The target is a DUF4102 domain-containing protein from Rhodobacterales.

Target sequence: MTAPLFHRETDDRYHGEIARHGRFRVVACKDGLQWIVQRRKAGAGGRWVALGYFRTRDALLRLWTALDCPVGPDLAHLPRTFGGSAHG

Starting nanobody, numbered sequentially along the chain: EVQLVESGGGLVQPGGSLTLSCAASGSSISNFFMAWYRQAPGKKRELVAGINSGGITTYMDSVKGRFTISRDNAKNSVYLQMNSLRAEDTAVYYCAAISLDISYSDYWGQGTLVTVSS

Predicted complex (target, then binder):
Amino acid sequence: MTAPLFHRETDDRYHGEIARHGRFRVVACKDGLQWIVQRRKAGAGGRWVALGYFRTRDALLRLWTALDCPVGPDLAHLPRTFGGSAHG
Amino acid sequence: EVQLVESGGGLVQPGGSLTLSCAASGSSISNFFMAWYRQAPGKKRELVAGINSGGITTYMDSVKGRFTISRDNAKNSVYLQMNSLRAEDTAVYYCAAISLDISYSDYWGQGTLVTVSS
């Protein structure tokens, strides 16, 4: 394996990242069950910790906007529920 | 450097109410995302409610409609009104000040115990 595959949700290069803004990001959890909003810890290492877990886009976006993060196309086009079909 | 001190925890029967308070000192909390977390024994700490500097709130689904977060920047304080309490709400509740700037630390209180039991 010549390219690293980052499986840990706390890793800065975690493969399930969907969007990032400042010290906040959204990832799909490693078990494929829900979205996680994370914050980057202060200091070295680039480690991320969970702020909240969400199965619906609406709940996810409420926290995201409360953190002053803009809703870009990567989040706006998420399905209404994790693993569901997108609805207009 | 912000110091956070929670108060208002205690024993309450199911269906009861409590108000938690978080008094901040050292620096103003006006620019922080303020939050209440809780941790039950053997479980990971989870976000209960949060409120940004502009007053926008968020809640975990199981508490929505029962809990209300508020802030009073003039008193450098944050509150959690908890109504219709249930046994699953039993936990240590922590106040947190979360900086939007990666250059700054987050701050945590030592916690206040809420026990919901018959």

All structures here are computed rather than measured, as is every verdict on whether a mutation strengthens binding, weakens it or leaves it alone.

## Variant 1

With T58E in CDR2 and D101E in CDR3, predicted affinity decreases sharply from that of the starting design, which remains the parent. The binder's Thr58 rests against Leu63 on a target helix, while its Asp101 only grazes target Arg23. The variant cannot be placed reliably on the target. A charged glutamate beside a nonpolar leucine is the likelier culprit, although the two mutations are not tested separately.

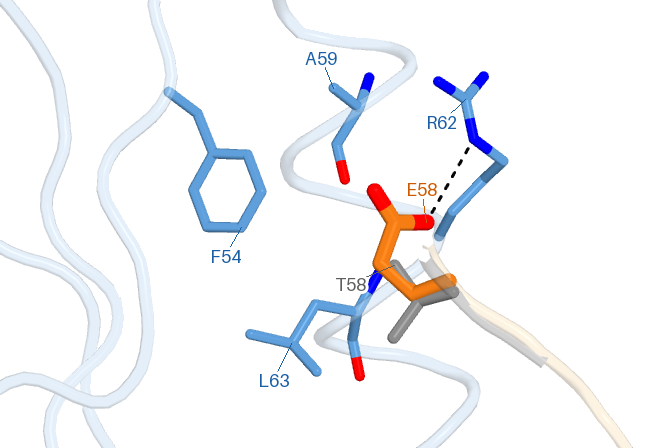
T58E near target Phe54, Ala59, Arg62 and Leu63, with the old side chain in gray, the new one in orange and target residues in blue. Only one of the repeated predictions is pictured each time, with dashes for its possible hydrogen bonds; the discussion ignores those that don't recur across predictions.

## Variant 2

Combining N52M, L100E, D101Q and D106Q is expected to give a much weaker binder. In the parent, Asn52 hydrogen-bonds to target Asp68 and the Ala66 backbone, Leu100 lies against target Phe24, Leu67 and Asp68, and Asp106 forms salt bridges with target Arg23 and Arg39. No dependable complex emerges. The variant gives up a hydrogen-bonding amide, a nonpolar side chain and a paired charge at once, so any of these losses could matter.

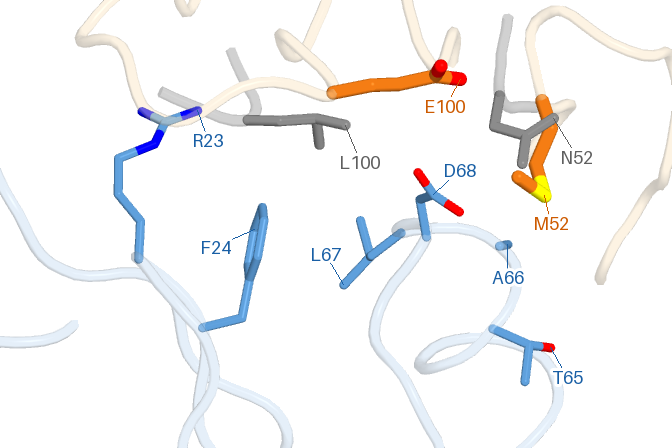
N52M and L100E with target Arg23, Phe24, Ala66, Leu67 and Asp68.

## Variant 3

The variant carrying I98L, L100H, Y104F and S105F is predicted to bind more weakly. Binder Leu98 keeps target Leu51 and adds Arg39, and the binder's His100 and Phe104 make backbone hydrogen bonds to target Arg23. His100 also touches target His21 and Phe24, but gives up Leu67 and Asp68. The new contacts may not compensate for putting a polar ring on a largely nonpolar patch.

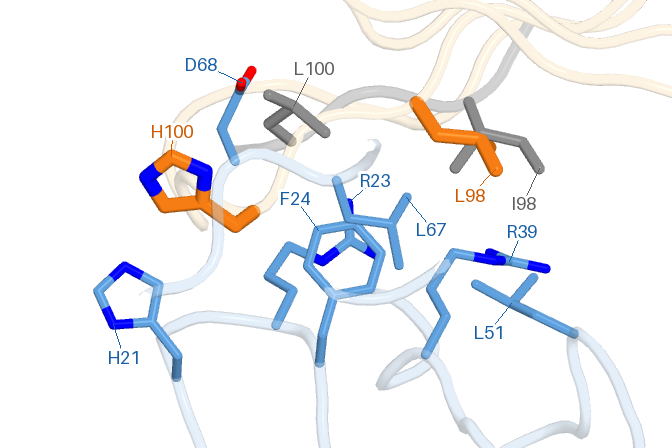
L100H and I98L among target His21, Arg23, Phe24, Arg39, Leu51 and Leu67.

## Variant 4

T58K with D106E is expected to reduce affinity greatly. The model finds no convincing arrangement, so only the parent's contacts offer clues. Lysine brings a long, charged side chain to where Thr58 meets target Leu63. Glutamate keeps the charge of binder Asp106, but its extra methylene could misalign the salt bridges to target Arg23 and Arg39.

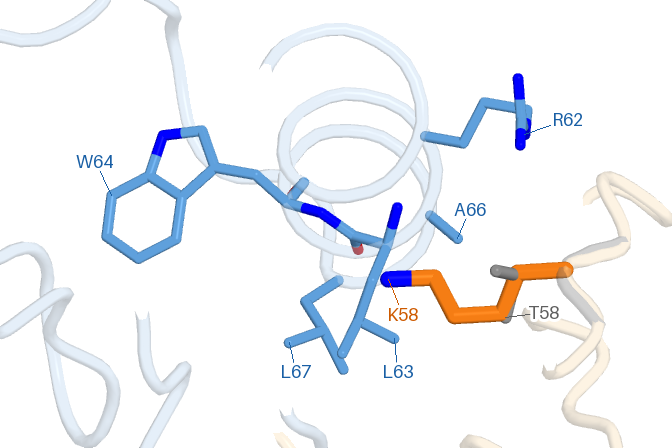
T58K laid onto the parent's pose, beside target Arg62, Leu63 and Ala66.

## Variant 5

After I56V and S99Y, predicted affinity decreases. The binder's Ile56 sits against target Ala66, which the shorter valine hardly reaches. Binder residue 99 bonds to target Arg23 through its backbone, and tyrosine preserves that bond. Looser packing at position 56 or the added bulk at 99 could be responsible.

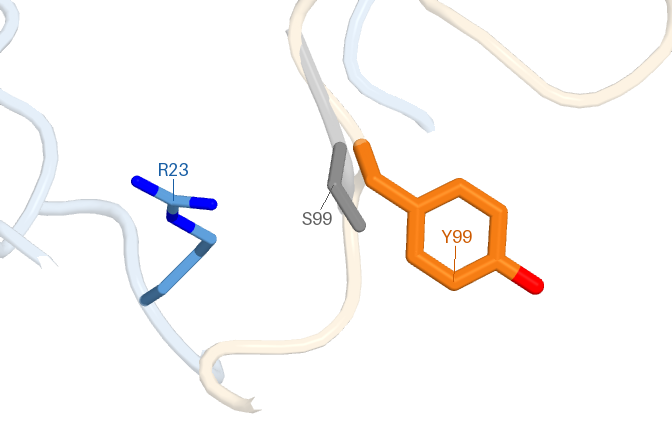
S99Y next to target Arg23.

## Variant 6

N52R, I102G, S103T and D106E make the nanobody far less likely to bind, by the model. Its placement is uncertain, but the mutations alter both the CDR2 residue that bonds to target Ala66 and Asp68 and the CDR3 aspartate that pairs with target Arg23 and Arg39. Glycine also removes the side chain that binder Ile102 lays against target Arg23 and Arg40. The damage may be spread over both loops.

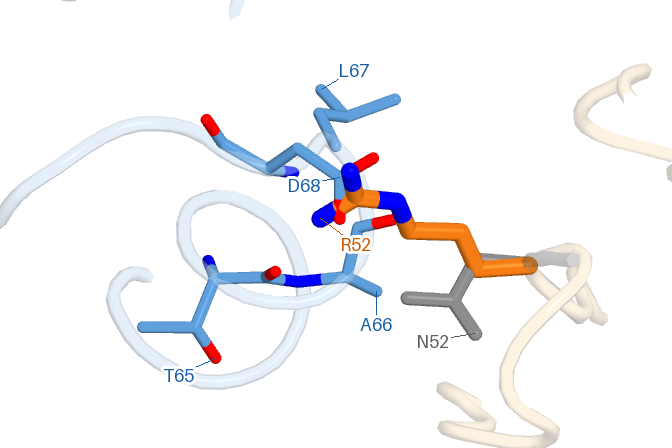
N52R overlaid on the parent's pose, with target Thr65, Ala66, Leu67 and Asp68.

## Variant 7

The pair F33R and S99W is predicted to weaken binding severely. The parent's Phe33, in CDR1, covers target Leu63 and Leu67, a natural job for an aromatic ring. Burying arginine there would probably be costly, because a charge gives up favorable interactions with water. With no trustworthy structure for the variant, the bulky tryptophan's share stays unknown.

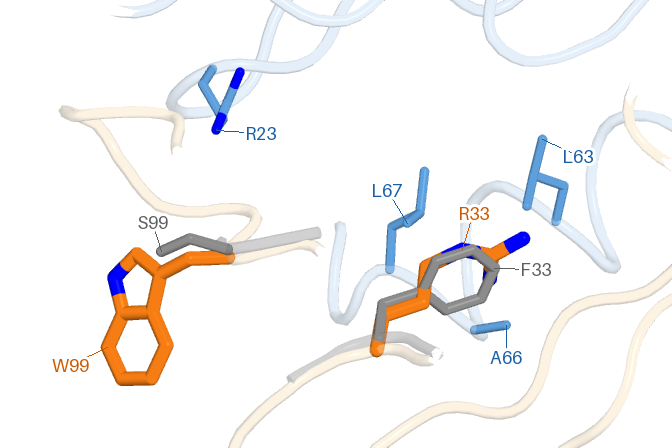
F33R and S99W placed on the parent's pose, with target Arg23, Leu63, Ala66 and Leu67.

## Variant 8

With N52Q and S99D, the nanobody is expected to be a much weaker binder, and the model settles on no clear binding mode. Glutamine has the same amide as the parent's Asn52 but holds it one carbon farther out, which may spoil the hydrogen bonds to target Ala66 and Asp68. The new charge at binder position 99 could contribute too.

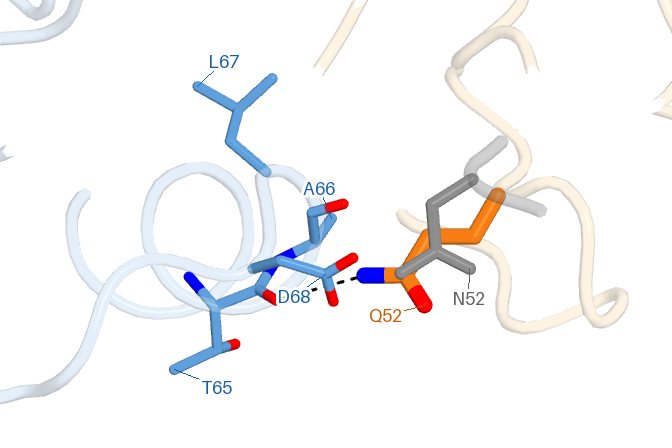
N52Q alongside target Thr65, Ala66, Leu67 and Asp68.

## Variant 9

D101R and S103G are expected to enhance affinity, and this variant becomes the parent. The contacts do little to explain why. Binder Arg101 only brushes target Arg23, as the aspartate did, and binder Gly103 just reaches target Ala42. Between them, Ile102 trades target Arg40 for Gly22. Glycine permits backbone angles that other residues disfavor, so CDR3 may settle more comfortably, but neither mutation can be credited alone.

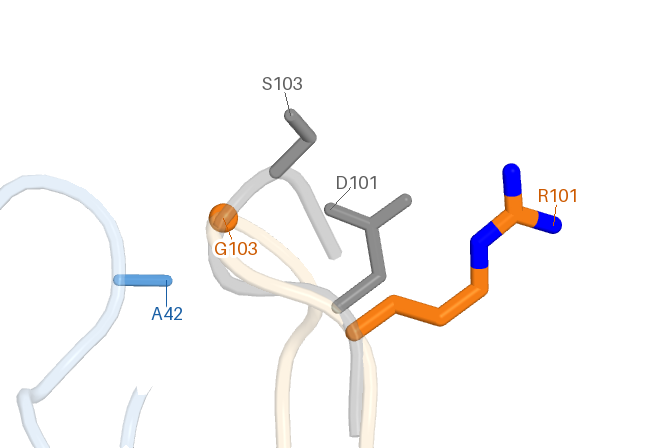
D101R and S103G with target Ala42.

## Variant 10

On the new parent, N52Y and T58Q bring a large decrease in predicted affinity. The nanobody adopts a different pose: its Tyr52 lies on target Leu63, without the asparagine's bond to the Ala66 backbone, and its residue 58 moves from target Arg62 and Leu63 to Gly52 and Phe54. This suggests that the larger side chains do not fit the original arrangement against the helix.

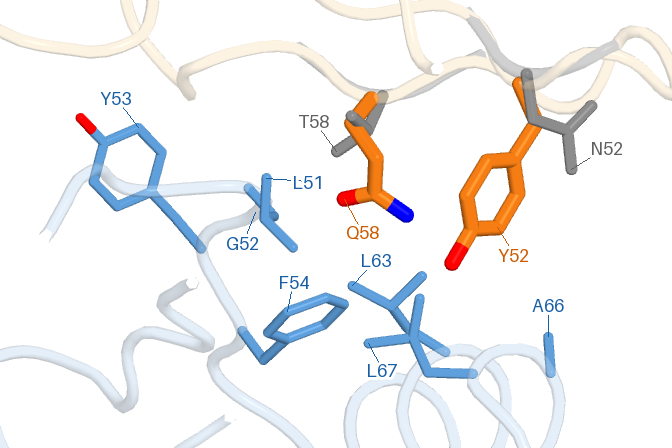
N52Y and T58Q, with the parent laid onto the new pose, near target Gly52, Phe54, Leu63 and Ala66.

## Variant 11

A variant with F33E, I98S, I102Y and D106I is far less likely to bind, by the model, and has no well-defined position on the target. Polar groups replace the binder's Phe33, which covers target Leu63, Ala66 and Leu67, and its Ile98, which meets target Leu51. Meanwhile a hydrocarbon side chain replaces the aspartate facing target Arg23 and Arg39. Each is a plausible chemical mismatch.

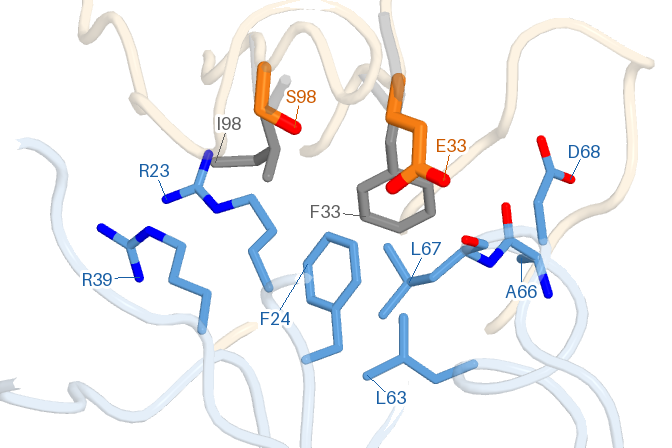
F33E and I98S superimposed on the parent's pose, with target Phe24, Arg39, Leu63, Ala66 and Leu67.

## Variant 12

S99D with S105N is expected to reduce affinity. The mutated positions behave much as before: Asp99 retains the backbone bond to target Arg23, and Asn105 skims target Ala42. However, the neighboring binder residue Ile98 loses its packing against target Leu51, so the cost may be indirect, through a small rearrangement of the loop.

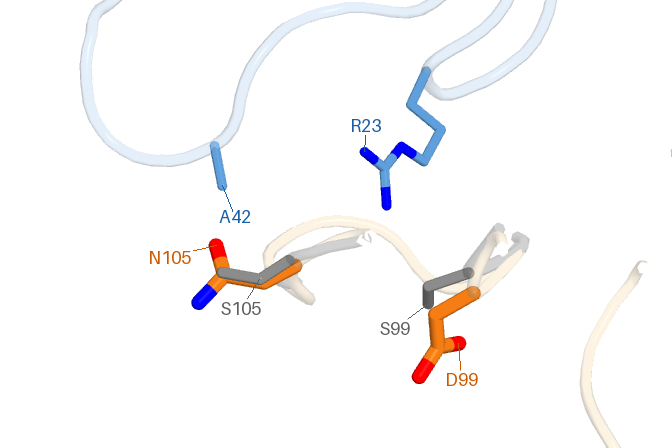
S99D and S105N with target Arg23 and Ala42.

## Variant 13

Introducing F33V and N52V gives a design predicted to bind much more weakly. No reliable complex is found. Valine is nonpolar but probably too small to span target Leu63, Ala66 and Leu67 as the parent's Phe33 does. At binder position 52, its side chain cannot hydrogen-bond to the target's Ala66 backbone.

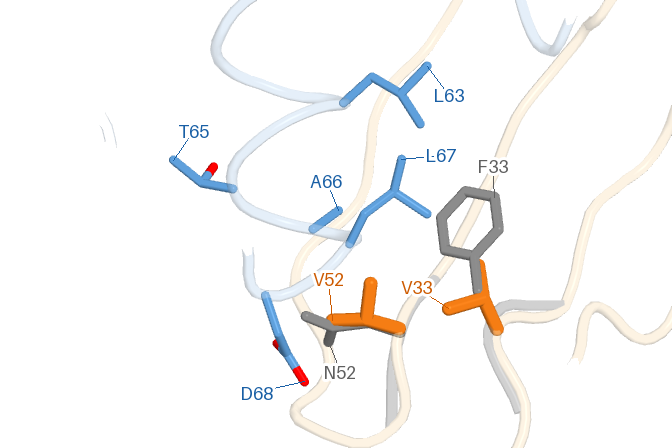
N52V and F33V laid onto the parent's pose, near target Leu63, Ala66, Leu67 and Asp68.

## Variant 14

T58K and D106E return, now on the parent carrying D101R and S103G, and predicted affinity again decreases steeply. As in variant 4, the model cannot place the nanobody with confidence. The altered CDR3 does not rescue this pair, and it remains unclear whether the trouble lies near target Arg62 and Leu63, at the salt bridges to target Arg23 and Arg39, or both.

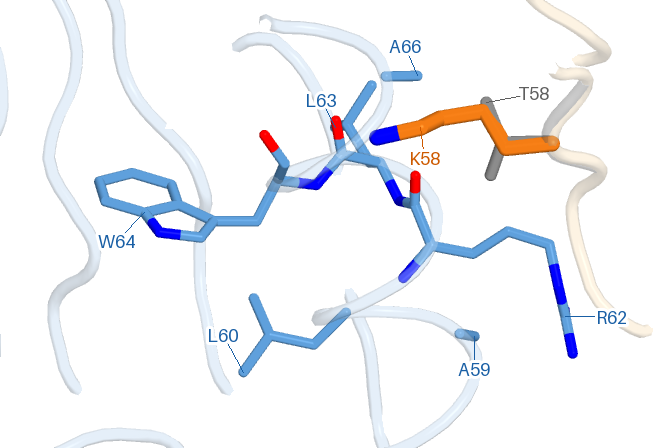
T58K overlaid on the parent's pose, with target Ala59, Arg62, Leu63 and Ala66.

## Variant 15

L100E and I102E are expected to make a far weaker binder. The binder's Glu100 still touches target Phe24, but loses Leu67 and sits close to the negative charge of Asp68. Its Glu102 gains a salt bridge with target Arg40 in place of the isoleucine's packing against Gly22 and Arg23. Repulsion and lost packing appear to outweigh the new ion pair.

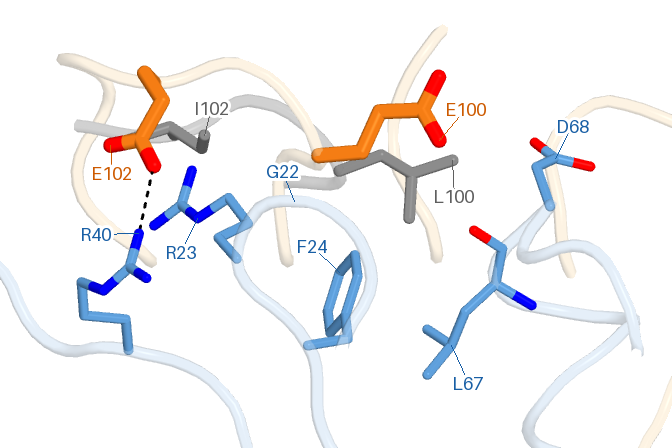
L100E and I102E among target Gly22, Arg23, Phe24, Arg40, Leu67 and Asp68.

## Variant 16

Together, N52V and T57Q are expected to reduce affinity substantially. Binder Val52 lacks the bond to the target's Ala66 backbone, binder Gln57 makes no lasting contact, and the pose shifts. The nanobody's Phe33 leaves target Leu63, Ala66 and Leu67 for Leu51, while its Tyr37 picks up target Val49 and the Ala50 backbone. Taken with variant 10, this suggests that Asn52 helps hold the binder in register on the helix.

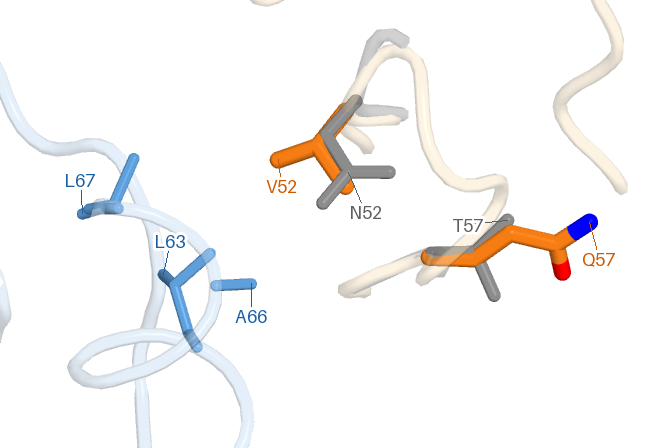
N52V and T57Q, with the parent superimposed on the new pose, beside target Leu63, Ala66 and Leu67.

## Variant 17

L100P and S105K leave predicted affinity about the same, so the parent is kept. Binder Pro100 makes only glancing contact with target Arg23 and Phe24, where leucine lay against Phe24, Leu67 and Asp68, and binder Lys105 stays peripheral. Elsewhere, the binder's Asn52 regains a hydrogen bond to target Asp68 and its Thr58 reaches target Ala66. These gains may offset the lost packing.

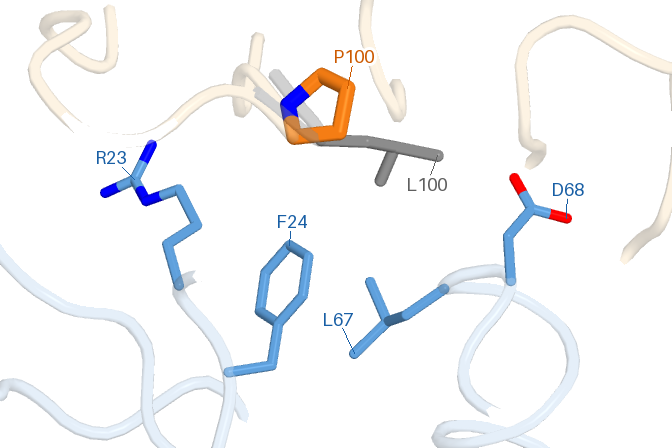
L100P with target Arg23, Phe24, Leu67 and Asp68.

## Variant 18

With N31T and Y104E, the nanobody is predicted to bind more tightly, and both mutations are carried forward. The contacts show no clear cause. Binder residue 31 has no steady partner before or after, residue 104 keeps its backbone bond to target Arg23, and binder Thr58 loses contact with target Arg62. An extra negative charge might suit this arginine-rich part of the target, but no new salt bridge appears.

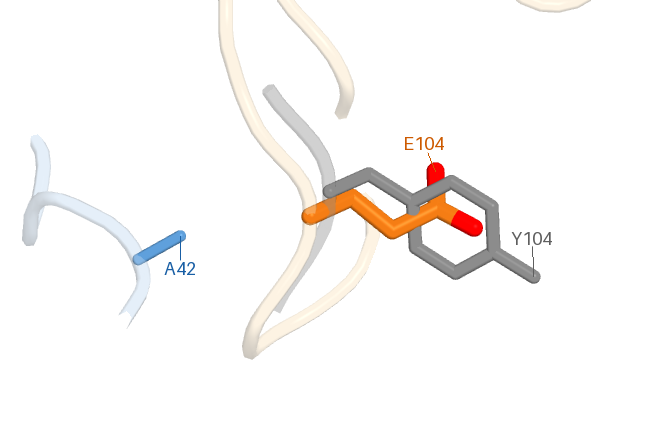
Y104E near target Ala42.

## Variant 19

F32Y, I56T, T58A and L100P together increase predicted affinity, and all four are kept. Binder Tyr32 stays off the interface, Thr56 maintains the contact with target Ala66, and Pro100 again touches the target only lightly. Binder Ala58 meets target Arg62 as well as Leu63. In the binder's framework, Met60 now packs against target Phe54 and Lys64 against target Arg62, while in CDR3 Glu104 loses its backbone bond to target Arg23. Smaller CDR2 side chains may let the framework approach more closely, though no variant isolates that effect.

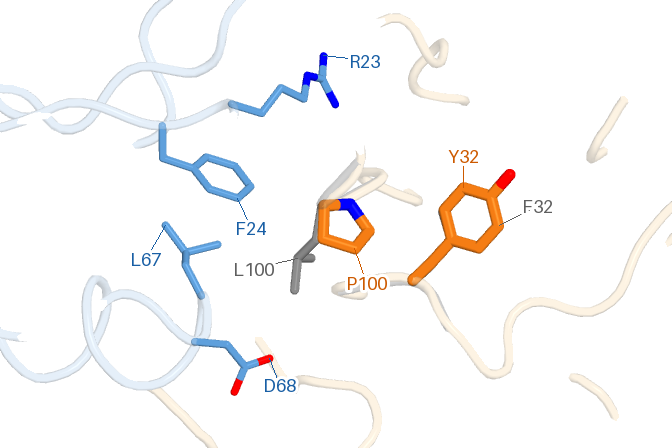
L100P and F32Y with target Arg23, Phe24, Leu67 and Asp68.

## The final design

Variant 19 is the best overall and is expected to be a much stronger binder than the starting nanobody, with a confidently modelled interface. It carries N31T, F32Y, I56T, T58A, L100P, D101R, S103G and Y104E.

Final sequence: EVQLVESGGGLVQPGGSLTLSCAASGSSISTYFMAWYRQAPGKKRELVAGINSGGTTAYMDSVKGRFTISRDNAKNSVYLQMNSLRAEDTAVYYCAAISPRIGESDYWGQGTLVTVSS

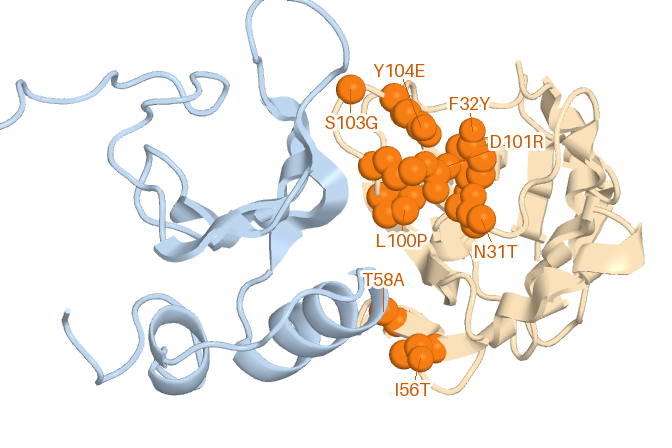
The final complex, with the target in pale blue, the binder in pale orange and side chains that differ from the start as orange spheres.

## What this target wants from a binder

Every variant combines mutations, so preferences at single positions are inferences. Against the target helix, the predictions favor a large nonpolar ring at binder position 33, covering target Leu63, Ala66 and Leu67, and asparagine at binder position 52, bonding to target Asp68 and the Ala66 backbone. They favor a small residue, alanine or threonine, at binder position 58, and accept isoleucine or threonine at 56.

In CDR3 they favor Asp106 paired with target Arg23 and Arg39, Ile98 against target Phe24 and Leu51, and Ile102 against target Gly22 and Arg23. Small, neutral serine is preferred at binder position 99, whose backbone bonds to target Arg23. Binder position 100 accepts nonpolar leucine or proline. The framework completes the final interface, with Tyr37 on target Leu51, Lys44 on target Tyr53, Leu47 on target Gly52 and Leu63, Met60 on target Phe54, and Asp61 in a salt bridge with target Arg62.

The predictions argue against charged or small residues at binder position 33, long polar or charged ones at 58, bulky or acidic ones at 99, and an acid at 100 beside target Asp68. Every variant that replaces the binder's Asn52 or Asp106 fares much worse, even with a close chemical relative. Predicted gains come with those anchors intact, a compact CDR2 surface, and changes where binder side chains are only lightly engaged, such as positions 101, 103 and 104.